The target is 4-vinyl reductase from a Clostridia bacterium.

Target sequence: MGGRSVTAVVGREIGKSLGCMTVEDFLKVLLDLKIGMPEVVEKSERKIVIQLHDCMVCDGMDDVGEMVCDLEGAIIEGALASILNRPVSVKETQCNCNGDGVCEFTATIR

Starting minibinder: PKDKKIMKEFQKLFLSMIEDFKKADKDEIEEIPDKYLDKFEKLPESNEIDEDYAKFVELTFKKTLKIFEFLFKKKQ

Modelled complex:
Amino acid sequence: MGGRSVTAVVGREIGKSLGCMTVEDFLKVLLDLKIGMPEVVEKSERKIVIQLHDCMVCDGMDDVGEMVCDLEGAIIEGALASILNRPVSVKETQCNCNGDGVCEFTATIR
Amino acid sequence: PKDKKIMKEFQKLFLSMIEDFKKADKDEIEEIPDKYLDKFEKLPESNEIDEDYAKFVELTFKKTLKIFEFLFKKKQ
Repeated sequence: MGGRSVTAVVGREIGKSLGCMTVEDFLKVLLDLKIGMPEVVEKSERKIVIQLHDCMVCDGMDDVGEMVCDLEGAIIEGALASILNRPVSVKETQCNCNGDGVCEFTATIR
Repeated sequence: PKDKKIMKEFQKLFLSMIEDFKKADKDEIEEIPDKYLDKFEKLPESNEIDEDYAKFVELTFKKTLKIFEFLFKKKQ
């Protein structure tokens, strides 16, 4: 998929541009943007798992849903890296477009 | 190899658009969507690209606009 590397760079820059200082501020931004209902379901020194309930990102976009979730994952990656001032890698571990009922992103913090 | 080159050009345009949004005043922000839509459509070989890729670029563009409209509103 030719757009995945572009999505990663663009998304990380968007996430950084949010200017969030805490994870709580970032979750509030996600809610205000109406991306979904964010919930931190796991948080440790090296791992943060965020679920987006009622995820609107994939609605009506089934043909390109995976690519859209990649953007949201990259935004989370950029925002968390900025907040924590540490390298962060985010992977989508559940996707509403795949019928999982929720969008889930797992952030690994180095 | 051709796809890698055009992807780098899309990336450049998206990053440039983000910078324009960050610097824009009220009058400038209204012109950014049309300016960059035109630039995206005029990229060499853009009409030779897979239809799914074109939908991806369009969707990413629309979501980027929504995000920066929100951020601009918060600055005021």

The structures and binding effects described here all came from computational prediction, not from measurement.

## Mutant 1: M7E/F70Y

M7, in the binder's first helix, lay against target G2 and V6. F70, in its fourth helix, rested on target D32 and L33. Predicted binding after M7E/F70Y was better than that of the starting design, making this the current lead.

E7 kept both contacts and added a hydrogen bond to the backbone of target G3. Y70 also kept its contacts, reached target V29 and hydrogen-bonded to target D32, as tyrosine's hydroxyl allows. Either new bond could have helped.

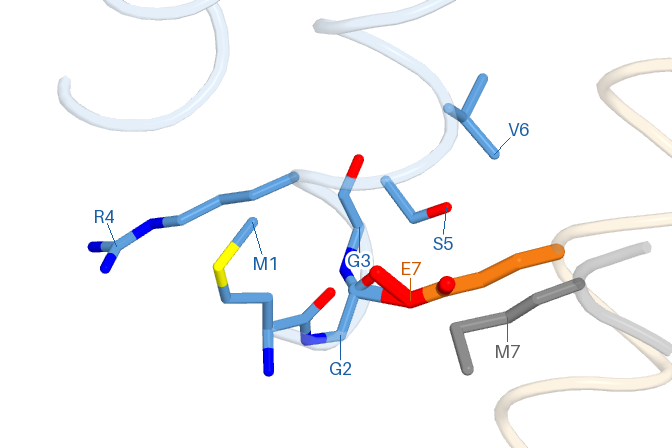
M7E beside target M1 through V6, with the old side chain in gray, the new one in orange and target residues in blue. Only one of the repeated predictions is pictured each time, with dashes for its possible hydrogen bonds; the text goes by what most predictions agree on, which may be fewer bonds.

## Mutant 2: L59F/Y70L

Binder L59, in the fourth helix, only grazed target V64 and V68, while Y70 covered target V29, D32 and L33. As for L59F/Y70L, it was predicted to bind more loosely than the current lead and was dropped.

F59 settled against target M61 and V68, but L70 retained only target L33. Losing the ring and its hydrogen bond to target D32 may have outweighed any gain at 59.

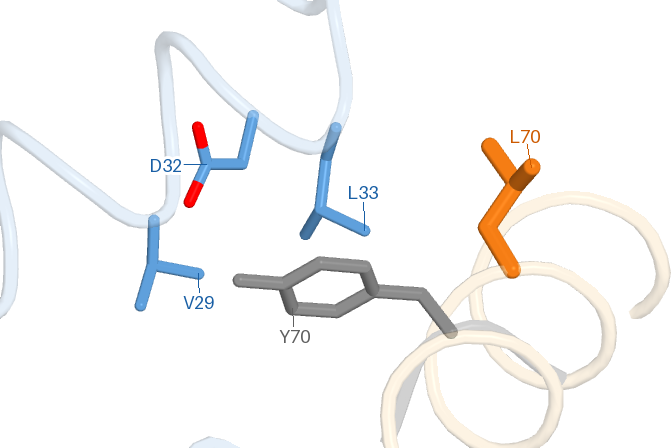
Y70L with target V29, D32 and L33.

## Mutant 3: I18K/L59W

I18, in the binder's first helix, leaned on target E13, and L59 lay at the edge of target V64 and V68. With I18K/L59W in place, the binder appeared in the prediction to fall far short of the current lead.

No reliable bound arrangement emerged, so there were no contacts to explain the result. A lysine near a glutamate looks attractive, but it may have disrupted nonpolar packing, or the tryptophan may have been too bulky.

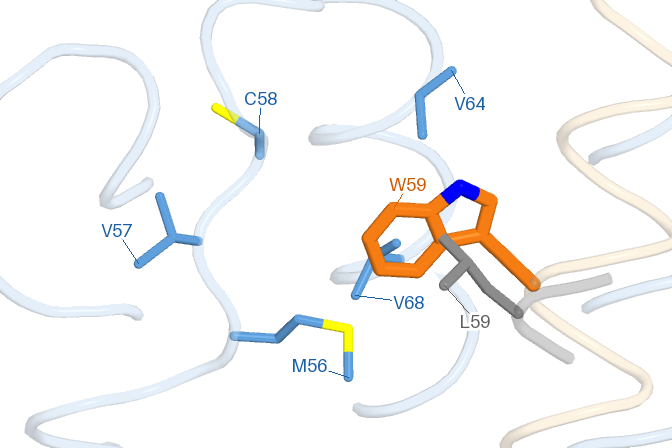
L59W with target M56, V57, C58, V64 and V68.

## Mutant 4: K4E/K66Y

Binder K4 had no lasting contact with the target. K66, in the fourth helix, lay against target L33 and hydrogen-bonded to its backbone. Modelled binding after K4E/K66Y was better than that of the current lead, and both changes were carried forward.

Y66 preserved both interactions, and its ring plausibly covered the leucine better than a flexible lysine had. E4 stayed off the target, though nearby binder E7 and Q11 gained hydrogen bonds to target S5. The benefit could have come from either end of the interface.

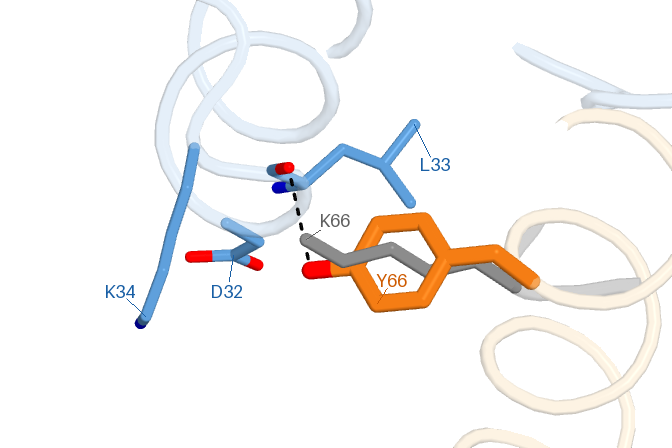
K66Y with target D32, L33 and K34.

## Mutant 5: F10A/E48R/L59E

Binder F10 brushed target V6, E48 in the third helix had no regular target partner, and L59 skimmed target V64 and V68. For F10A/E48R/L59E, the prediction was looser binding than the current lead, which stayed.

None of the new residues held a target contact, and binder E7 lost some of its packing on target G3 and S5. Shrinking F10 might have removed support within the binder, but the contacts did not single out a cause.

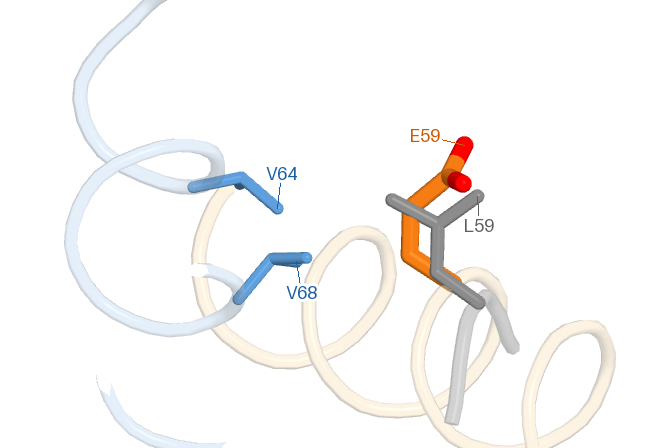
L59E with target V64 and V68.

## Mutant 6: Q11N/I18V

Binder Q11 hydrogen-bonded to target S5 and rested on V9, while I18 met target E13. With Q11N/I18V in place, the modelled binder underperformed the current lead by a wide margin.

Each side chain became one carbon smaller. N11 touched target V6 and V9 without the S5 bond, V18 still reached target E13, and binder E7 lost its backbone hydrogen bonds. The shorter residues may have seated the first helix less well, though the contacts only partly explained so large a drop.

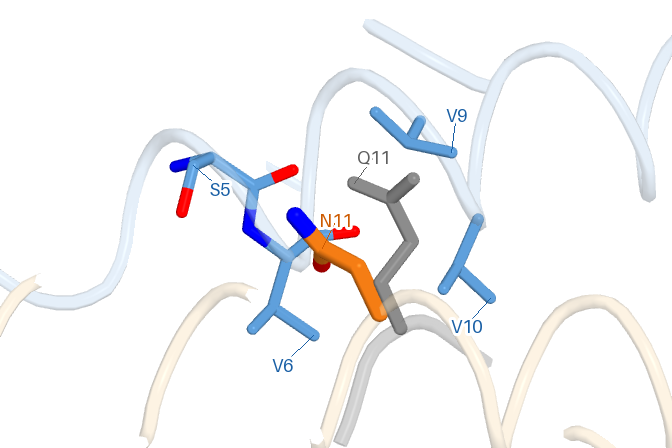
Q11N with target S5, V6, V9 and V10.

## Mutant 7: D3K/E7R/Y53H

All three binder residues faced the target's N-terminus. D3 grazed target M1, Y53 lay on M1 and G3, and E7 contacted M1, G3 and S5, hydrogen-bonding to the backbone of the last two. Computed binding after D3K/E7R/Y53H was worse than that of the current lead, so the changes were discarded.

K3 lost contact, R7 touched only target G2, and H53 made only glancing contacts. Exposed backbone NH groups at the start of a helix generally welcome an acid, so arginine was probably a poor partner there.

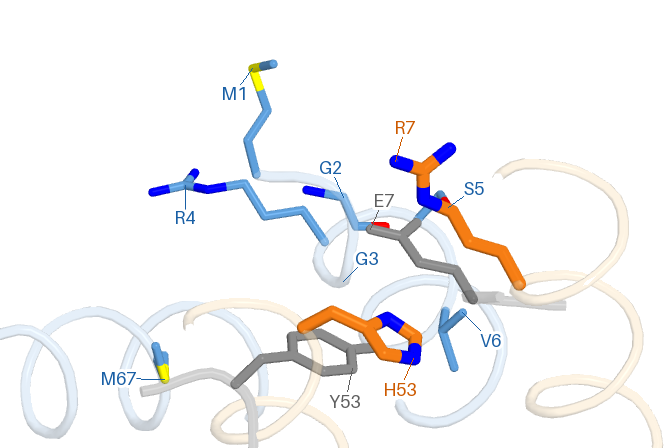
E7R and Y53H with target M1 through V6 and M67.

## Mutant 8: F56M/F72V

Binder F56, in the fourth helix, sat against target V6 and M67, while F72 had no consistent target contact. The prediction for F56M/F72V was that it bound much like the current lead, which was kept.

M56 held on to target M67 alone, and V72 stayed clear. Binder E7 lost its backbone hydrogen bonds, while Q11 gained one to the backbone of target R4 and packed against V6. These shifts may have balanced out, and neither phenylalanine seemed essential.

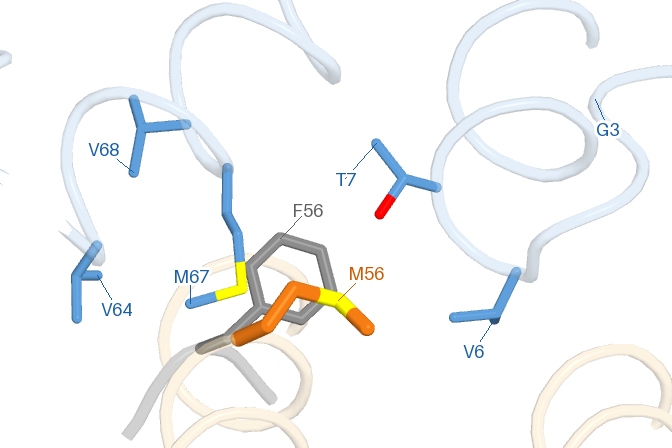
F56M with target G3, V6, T7, V64, M67 and V68.

## Mutant 9: I6Q/E7W

Binder I6 rested on target M1, and E7 bonded to the backbone of target G3 and S5. With I6Q/E7W in place, the binder was predicted to trail the current lead.

Q6 made no lasting contact. W7 spread over target G2, G3 and V6 without hydrogen bonds, and binder Q11 lost its bond to target S5. The extra bulk apparently did not make up for the lost polar contacts and the lost packing on target M1.

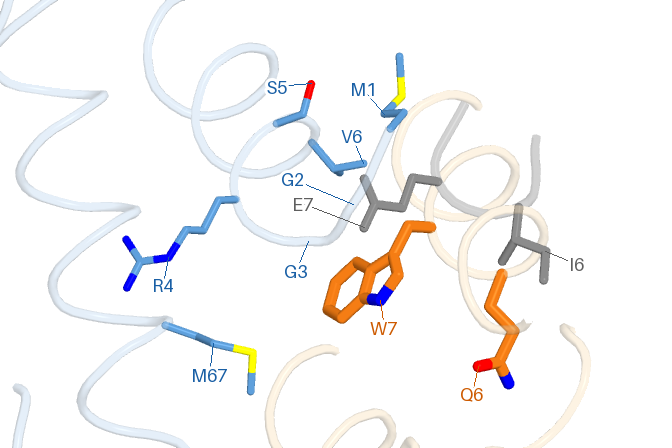
E7W and I6Q with target M1 through V6 and M67.

## Mutant 10: E7A/E19L

Binder E7 engaged target M1, G3 and S5, whereas E19 had no stable target contact in the current lead. Predicted binding after E7A/E19L was worse, and the current lead stood.

A7 reached only target G2, and L19 found no partner. Binder F14 and F56 also came away from target V6. Since position 19 was out of contact both before and after, removing the acid at 7 was the likelier cause.

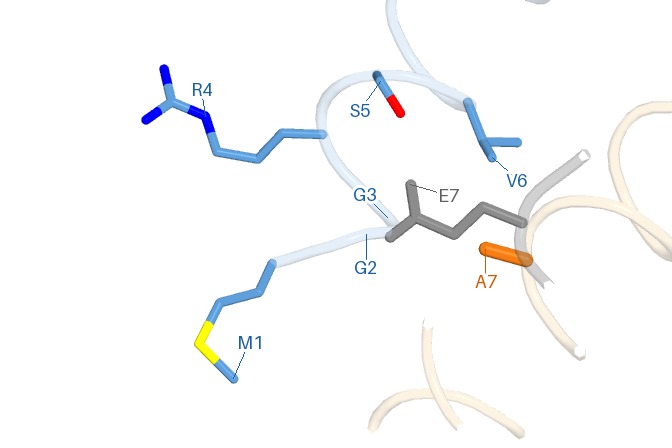
E7A with target M1 through V6.

## Mutant 11: F14K/F68M

Binder F14, in the first helix, covered target V6 and V10, and F68, in the fourth, lay against target S17. As for F14K/F68M, it was predicted to bind far more loosely than the current lead.

The model gave no trustworthy placement for the binder. Putting a charge against two valines was a plausible cause, although the loss of the ring at 68 could also have contributed.

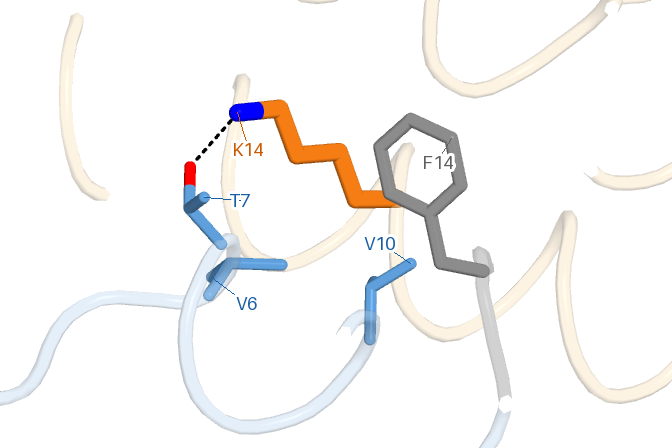
F14K with target V6, T7 and V10.

## Mutant 12: E7D/D52Q

Binder E7 hydrogen-bonded to the backbone of target G3 and S5. D52 touched target V64 and sat near the like charge of target D63. With E7D/D52Q in place, the binder was computed to roughly match the current lead, and did not replace it.

D7 lay against target S5 and bonded to the backbone of V6, suggesting that a shorter acid could do a similar job. Q52 touched target D63 and V64 without the charge repulsion, but no net gain followed.

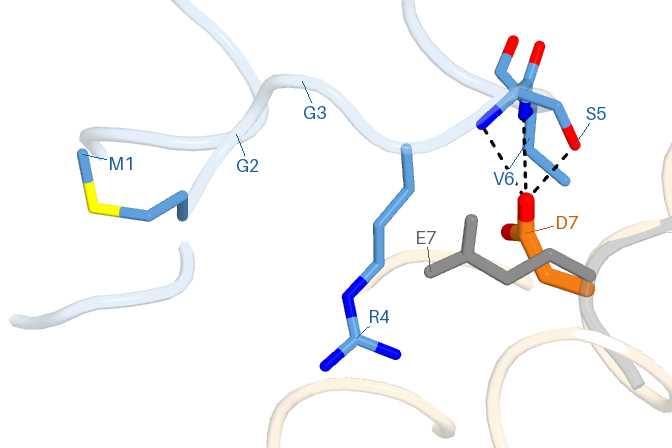
E7D with target M1 through V6.

## Mutant 13: F14W/K63F

Binder F14 rested on target V6 and V10. K63 lay along target L71 and formed a salt bridge with target E72. Modelled binding after F14W/K63F was far worse than that of the current lead.

W14 added target L71 to its contacts, and F63 touched target L71 and I75, but the salt bridge was gone, as were binder E7's backbone bonds. Two larger side chains converging on one leucine may have crowded the interface.

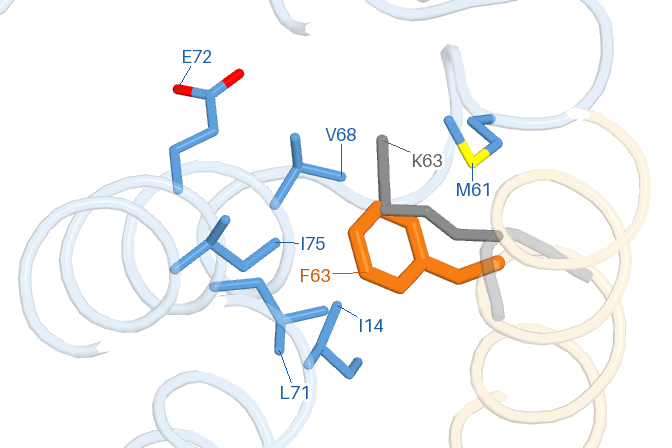
K63F with target I14, M61, V68, L71, E72 and I75.

## Mutant 14: Q11I/L59E/T60L

Binder Q11 bonded to target S5 and touched V9, L59 grazed target V64 and V68, and T60 met target L71. For Q11I/L59E/T60L, the prediction was tighter binding than the current lead, and all three changes were carried forward.

I11 packed against target V6 and V9, L60 spanned target V10 and L71, and E59 made no lasting contact. A better nonpolar fit at 11 and 60 probably outweighed the loss of the Q11 hydrogen bond and E7's backbone bonds. L59E had also appeared in mutant 5, so it was evidently tolerable here without being clearly helpful.

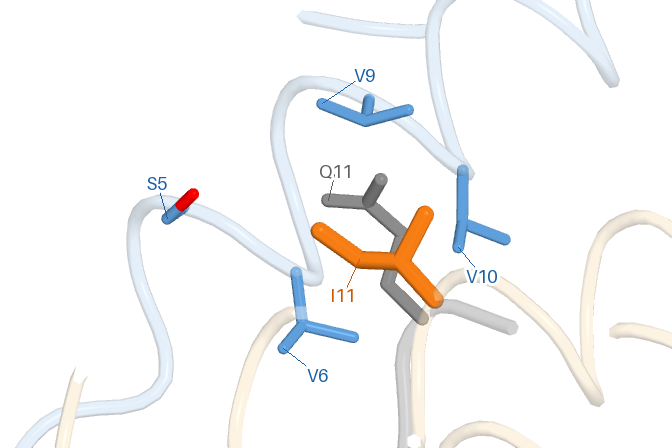
Q11I with target S5, V6, V9 and V10.

## Mutant 15: L15V/E48K/Y66D

Binder L15 lay across target V9 and E13, E48 brushed target M1, and Y66 both packed on target L33 and bonded to its backbone. With L15V/E48K/Y66D in place, the binder was predicted to lag far behind the current lead.

V15 scarcely reached its former partners, and neither K48 nor D66 held a contact. Both binder helices thus gave up packing, which probably explained the drop. An acid at 66 may also have been unwelcome near target D32.

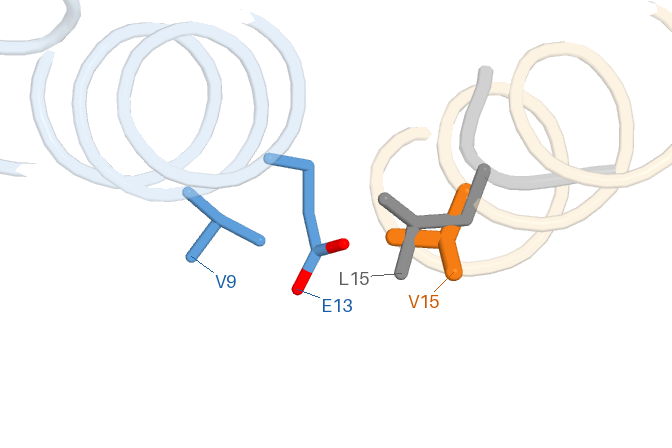
L15V with target V9 and E13.

## Mutant 16: F14L/K55R

Binder F14 bridged target V6 and V10, while K55 had no regular target partner. Computed binding after F14L/K55R was far worse than that of the current lead.

L14 kept only target V10, and R55 stayed out of contact. The conservative change at 55 made F14L the likelier cause. Together with the lysine and tryptophan variants, this suggested that the site needed both the size and the nonpolar character of phenylalanine.

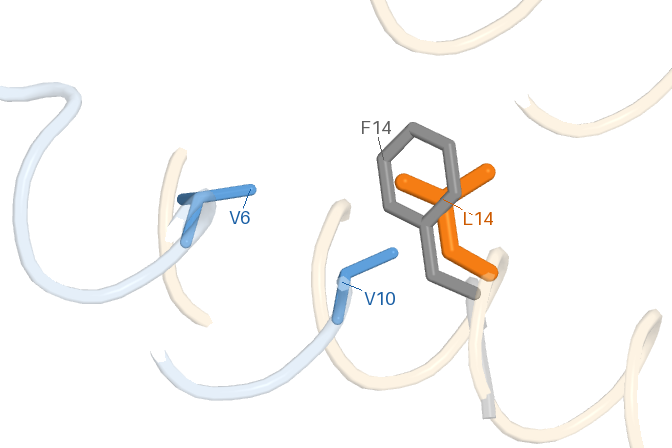
F14L with target V6 and V10.

## The resulting design

Mutant 14 was the best overall, carrying K4E/M7E/Q11I/L59E/T60L/K66Y/F70Y. Its predicted binding was far better than that of the starting design, and its interface was modelled with confidence.

Final sequence: PKDEKIEKEFIKLFLSMIEDFKKADKDEIEEIPDKYLDKFEKLPESNEIDEDYAKFVEELFKKTLYIFEYLFKKKQ

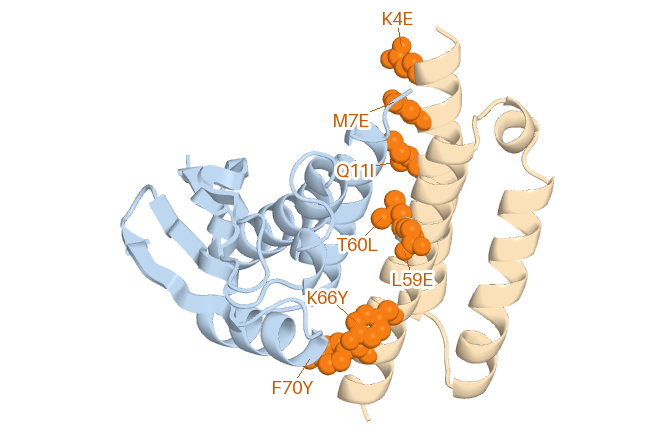
The whole final complex, with the target in pale blue, the binder in pale orange and side chains that differ from the start as orange spheres.

## What the target wants

The predictions favored a close nonpolar fit to target V6, V9, V10 and L71, supplied by binder I11, F14, L15 and L60. Around target D32 and L33, they favored tyrosines at binder 66 and 70, which combined packing with hydrogen bonds. At binder 7, beside the target's N-terminus, they favored an acid, although its hydrogen bonds were not retained in the best design.

Binder I18 and the K22 salt bridge engaged target E13, while binder I67 and L71 covered target I14, L33 and L18. Of these, only I18 was varied. Binder positions 52, 56 and 72 appeared tolerant, and 59 did not need to touch the target.

The predictions argued against replacing binder F14, shortening L15 or I18, putting lysine at 18 or aspartate at 66, and adding aromatic bulk at 7, 59 or 63. Every mutant combined changes, so each of these single-position preferences remains an inference.